A binder for this site on limonene-1,2-epoxide hydrolase from Actinomycetes must cover a surface of helices and loops in which charged and hydrophobic side chains lie side by side. Excluding water favors the hydrophobic groups, but it is costly for any polar group left without a partner. The binder examined here is an antibody Fv, with residues numbered sequentially along each chain.

Target sequence: MSNEAVVRAFLKGMEQPLSKVPAHLRASMTDDAVWGNSGFPPCVGIEDIVSKHEMSGEVFGDYVLTAEVFHLAEGPDGVVFTERVDVGRTQAGEEILTVQVVGVFEVRDGKIARWTDYFDPRGLLAGLSELPDVEAYFTGKK

Starting design: VH: QVQLQESGPGLVKPSETLSLTCTVSGFSSDFLVIHWVRQAPGKGLEWLGVILFSGIAVYNTPFTSRLTISVDTSKNQFSLKLSSVTAADTAVYYCARGYSGAFDHWGQGTLVTVSS VL: EIVLTQSPDFQSVTPKEKVTITCRASQSVGDNLHWYQQKPDQSPKLLIKHADELVSGIPSRFSGSGSGTDFTLTINSLEAEDAATYYCQQSATPPATFGQGTKLEIK

Nothing here is measured in the laboratory: structures and outcomes alike come from computational prediction. Each round makes one mutation in the baseline, the best design so far.

Round 1 makes VL N32S in CDR-L1, where the asparagine lies against target Asp62 and hydrogen-bonds to it. For binding to the target, the mutation is predicted to be beneficial, and it enters the baseline. Serine keeps the bond to Asp62 and adds one to target Gln91, which suggests that a short polar side chain fits well between these two loop residues.

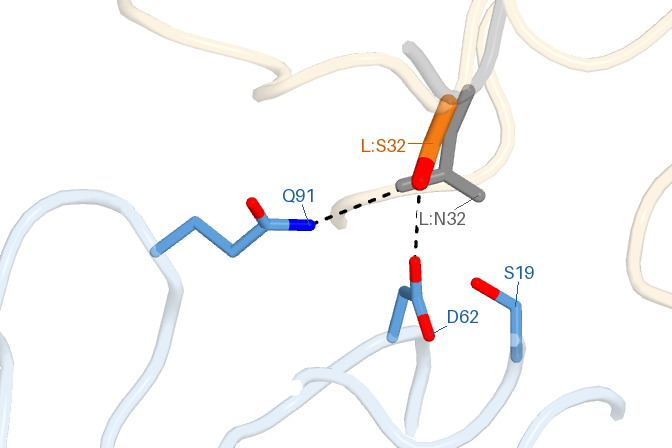
VL N32S with target Ser19, Asp62 and Gln91, showing the old side chain in gray, the new one in orange and the target residues in blue. Here and below, any dashes link polar atoms that lie close in one sampled model; some don't hold up in repeat predictions, and the text doesn't count them.

Round 2 tests VL H50E in CDR-L2, whose histidine only grazes target Ser19 and Lys20. The mutation impairs predicted binding and is set aside. The glutamate hydrogen-bonds to target Ser19, VH Ser100 gains a bond to target Glu54, and VL Asp31 is no longer close to the like-charged target Asp62. These apparently favorable changes do not explain the loss.

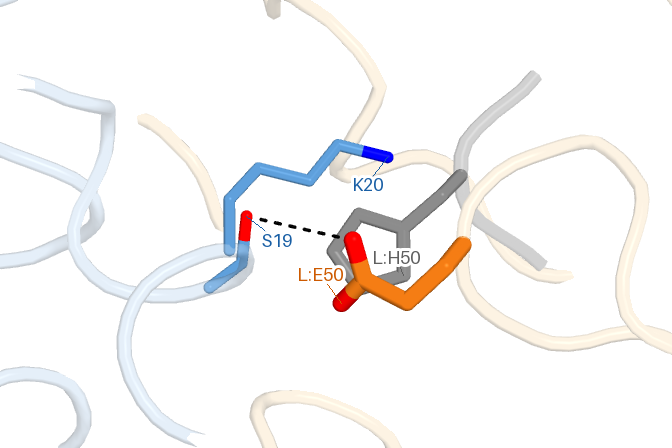
VL H50E beside target Ser19 and Lys20.

In round 3, VH V33K replaces a CDR-H1 valine that rests against target Glu58. By the model's reckoning, the variant is a far weaker binder than the baseline, which stands. No reliable pose emerges. Although lysine could in principle pair with the glutamate, its long side chain probably cannot fit the space that valine occupies.

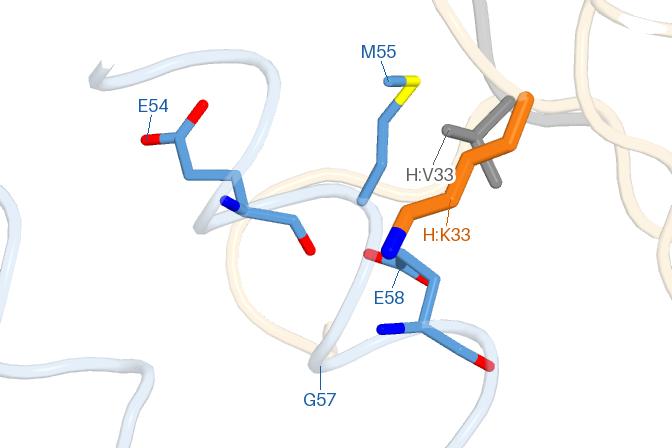
VH V33K laid onto the earlier design's pose, with target Glu54, Met55, Gly57 and Glu58.

Round 4 makes VH G101M in CDR-H3, where the glycine backbone hydrogen-bonds to target Glu58. The result is likely a much poorer binder, and glycine is retained. The complex cannot be modelled with confidence, but a side chain here plausibly prevents the main chain from approaching the carboxylate.

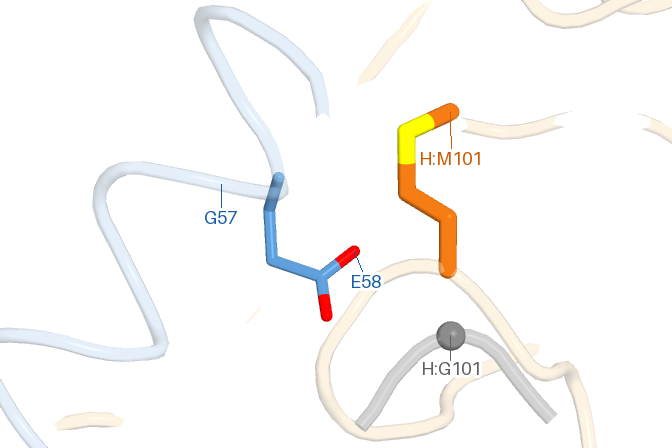
VH G101M with target Gly57 and Glu58.

Round 5 introduces VH L52Y at a CDR-H2 leucine in contact with target Val59. This variant is expected to bind far less tightly than the baseline and is dropped. Its placement on the target is uncertain. The larger, rigid ring and its hydroxyl may be a poor match for a close aliphatic contact.

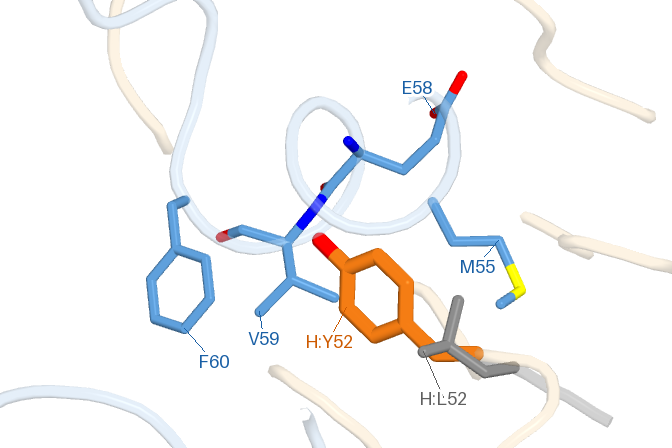
VH L52Y superimposed on the earlier design's pose, with target Met55, Glu58, Val59 and Phe60.

In round 6, VH D30G removes a CDR-H1 side chain at a position that just brushes target Met55. The computed effect on binding is harmful, so aspartate stays. Glycine makes no persistent contact with the target, although VL Ser32 now lies against target Asp62. So faint an original contact hardly accounts for the decline, and added loop flexibility may contribute.

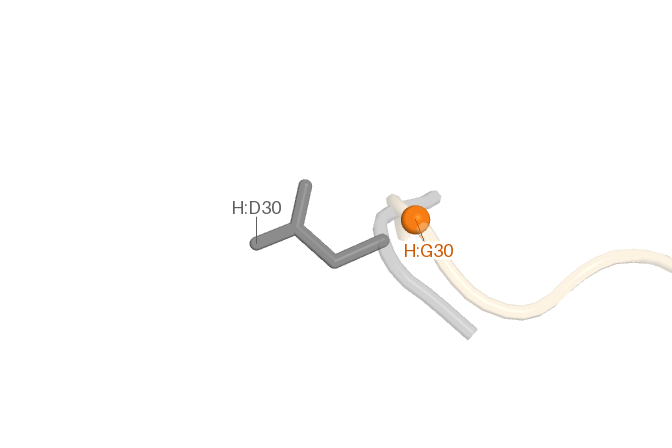
VH D30G, with no target residue near enough to be drawn.

Round 7 tests VH I56F in CDR-H2, where isoleucine leans on target Tyr137. The mutation greatly improves predicted binding and is carried forward, giving a baseline of VL N32S + VH I56F. Phenylalanine retains Tyr137 and also reaches target Val59, Leu131 and Pro132, while VL Ser32 settles against target Asp62. The broad ring appears to fill a hydrophobic patch that isoleucine covers only in part.

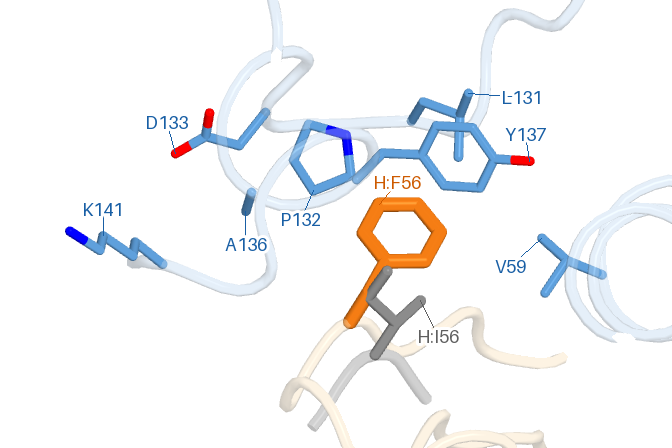
VH I56F among target Val59, Leu131, Pro132, Asp133, Ala136, Tyr137 and Lys141.

Round 8 makes VH S100F, at a CDR-H3 serine whose backbone hydrogen-bonds to target Glu58. The model judges the variant about as good a binder as the baseline, and it is not adopted. Phenylalanine contacts target Ser19, Pro22 and Glu54, and its backbone bonds to both Glu54 and Glu58. Elsewhere, VH Val50 meets target Val59, but VL Ser91 loses its backbone bond to target Asp62. Gains and losses may cancel, and the position probably tolerates bulk because its bond to Glu58 needs no particular side chain.

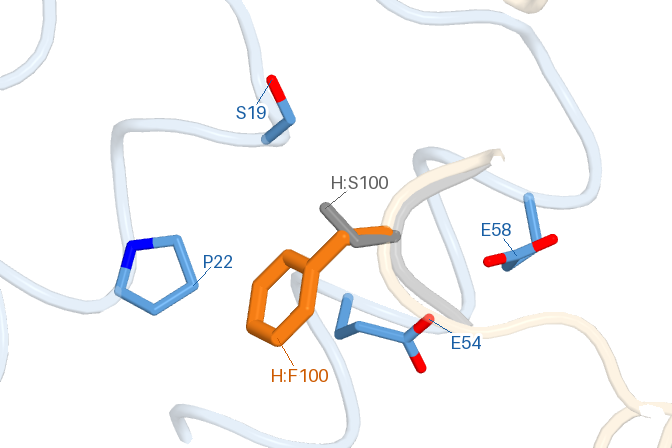
VH S100F with target Ser19, Pro22, Glu54 and Glu58.

In round 9, VL P94W replaces the CDR-L3 proline that sits against target Phe60 and Gly61. This is likely a far poorer binder, and the baseline is unchanged. There is no dependable pose to interpret. Tryptophan may be too large for this approach to the target loop, and it also removes proline's restraint on the backbone.

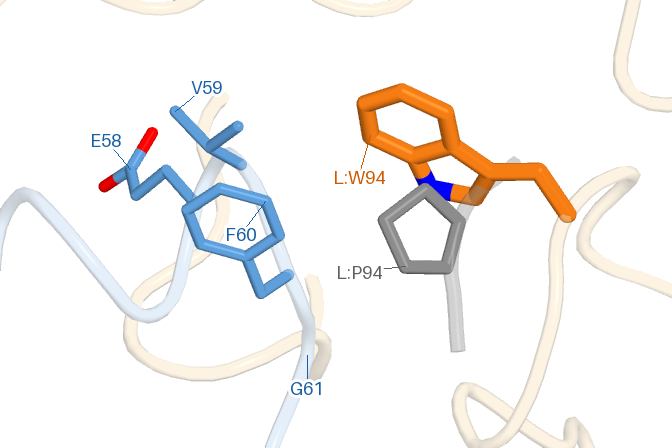
VL P94W with target Glu58, Val59, Phe60 and Gly61.

Round 10 returns to CDR-L2 with VL H50T, where the histidine now lightly touches target Ser19, Lys20 and Asp62. The variant is predicted to bind less tightly and is not kept. Threonine has no stable contact with the target. Since glutamate also falls short, the imidazole ring may supply a shape, or a support for neighboring loops, that neither replacement reproduces.

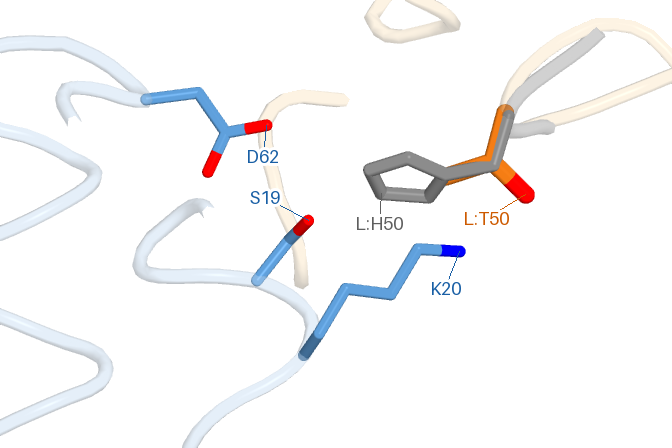
VL H50T near target Ser19, Lys20 and Asp62.

Round 11 makes VH S54I, at a CDR-H2 serine lying against target Gly140. In the prediction, the mutation is very harmful to binding, and serine remains. Isoleucine touches the same glycine, so the contacts leave the loss unexplained. One possibility is that a small hydroxyl-bearing residue suits the exposed target backbone better than a branched hydrocarbon does.

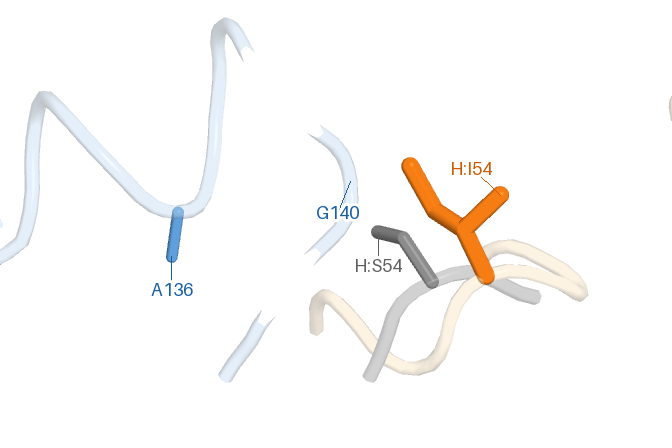
VH S54I with target Ala136 and Gly140.

Round 12 tests VL G30Y in CDR-L1, where glycine makes only marginal contact with target Gln91. The mutation severely impairs modelled binding and is discarded. Tyrosine does lie against target Pro17 and Gln91, so the added contact presumably comes at a greater cost, perhaps to the conformation of the loop.

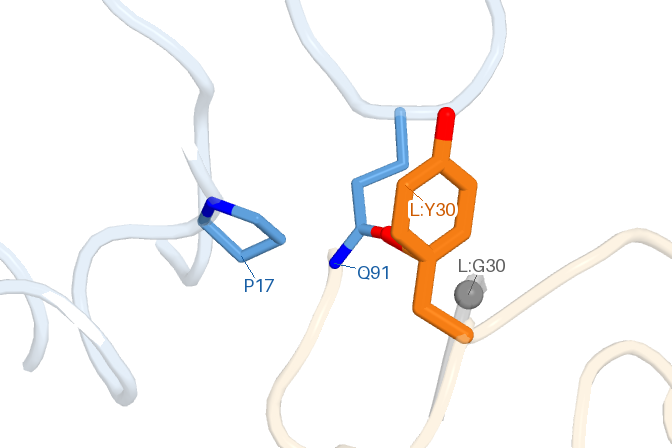
VL G30Y with target Pro17 and Gln91.

In round 13, VH G98R alters a CDR-H3 glycine that is only just in reach of target Glu58. By the model's estimate the variant is a much weaker binder, and the baseline holds. No trustworthy pose is obtained. As with lysine at VH position 33, the bulk of a basic side chain near Glu58 probably outweighs any attraction between the charges.

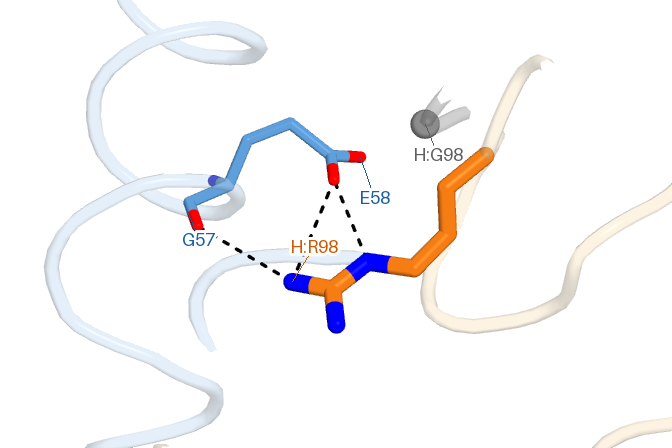
VH G98R with target Gly57 and Glu58.

Round 14 makes VL G30S, placing a small side chain on the glycine that skims target Gln91. The variant is likely a far poorer binder and is not retained. Serine likewise only skims Gln91, while VL Ala92 gains contact with that target residue and VL Ser32 loses its hydrogen bond to it. Because serine and tyrosine both fare badly, the position seems to need glycine itself, possibly for backbone angles that other residues adopt with difficulty.

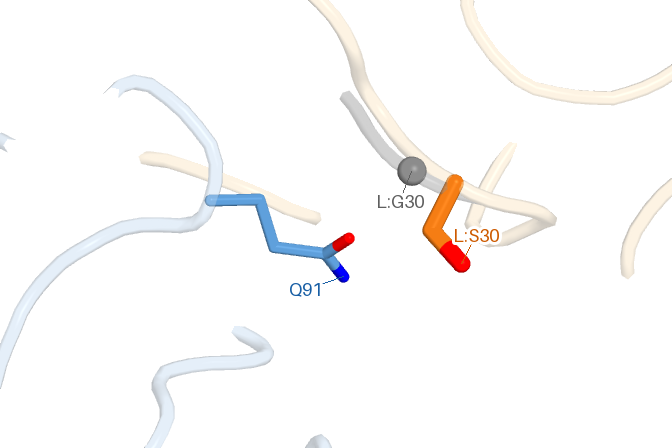
VL G30S beside target Gln91.

Round 15 introduces VL S91Q in CDR-L3, where serine shares a main-chain hydrogen bond with target Asp62. The variant is expected to bind more tightly and becomes the baseline. Glutamine bonds instead to the backbone of target Glu58, and VL Ser32 loses its bond to target Gln91, which therefore appears dispensable here. The longer amide side chain plausibly helps by securing, from the VL side, a residue that VH already holds.

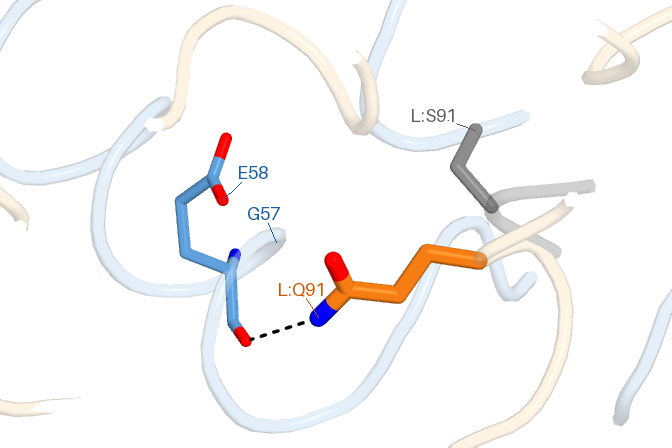
VL S91Q with target Gly57 and Glu58.

Round 16 tests VL S28T, at a CDR-L1 serine touching target Ala92. For predicted binding the mutation is inconsequential, and the baseline is kept. Threonine contacts target Gln91 as well as Ala92, and VH Phe56 picks up target Leu125. The extra methyl group probably lies too near the rim of the interface to matter.

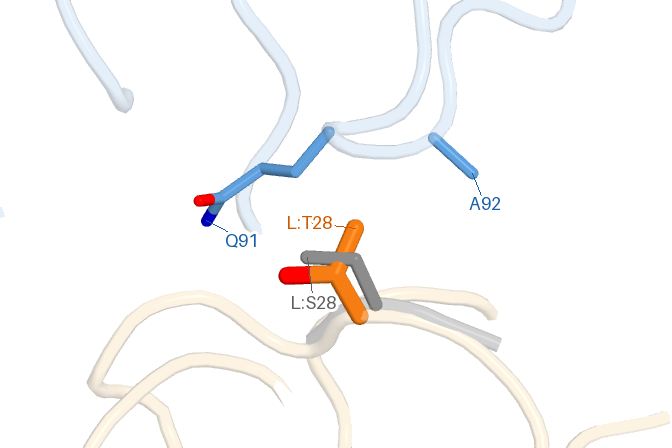
VL S28T with target Gln91 and Ala92.

The best design overall is VL N32S + VH I56F + VL S91Q, which has a confidently modelled interface and is predicted to bind far better than the starting design.

Final design: VH: QVQLQESGPGLVKPSETLSLTCTVSGFSSDFLVIHWVRQAPGKGLEWLGVILFSGFAVYNTPFTSRLTISVDTSKNQFSLKLSSVTAADTAVYYCARGYSGAFDHWGQGTLVTVSS VL: EIVLTQSPDFQSVTPKEKVTITCRASQSVGDSLHWYQQKPDQSPKLLIKHADELVSGIPSRFSGSGSGTDFTLTINSLEAEDAATYYCQQQATPPATFGQGTKLEIK

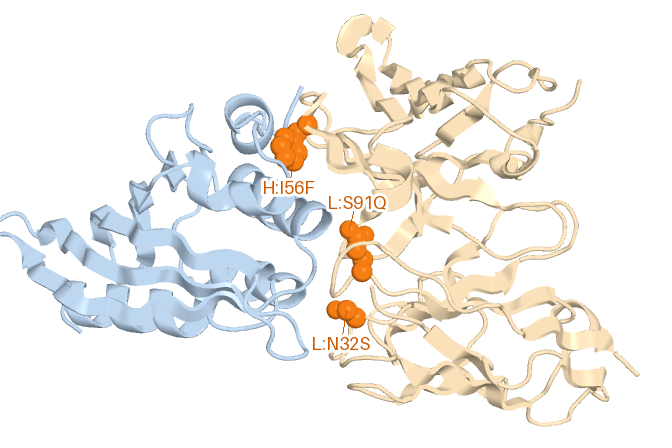
The whole final complex, with the target in pale blue, the binder in pale orange and the side chains that differ from the start as orange spheres.

The predictions favor a binder that surrounds target Glu58 with closely fitted hydrogen-bonding groups. VH His35 and the backbone of VH residues 99 to 101 bond to it, and VL Gln91 engages its main chain. Beside this polar center, target Met55 and Val59 suit the aliphatic VH Val33 and Leu52, flanked by VH Phe31. The patch from target Val59 to Tyr137 favors an aromatic ring at VH position 56, the source of the largest predicted gain. Along target Phe60 to Asp62, the preferred partners are proline at VL position 94 and a small polar residue at VL position 32.

The predictions also favor keeping VH Asp30, VH Ser54 and VL His50, along with the glycines at VH positions 98 and 101 and VL position 30. VH position 100 and VL position 28 tolerate the replacements tried. What they disfavor is a long basic side chain aimed at target Glu58, or added bulk where the fit is already close, and additional contacts alone are no assurance of better predicted binding.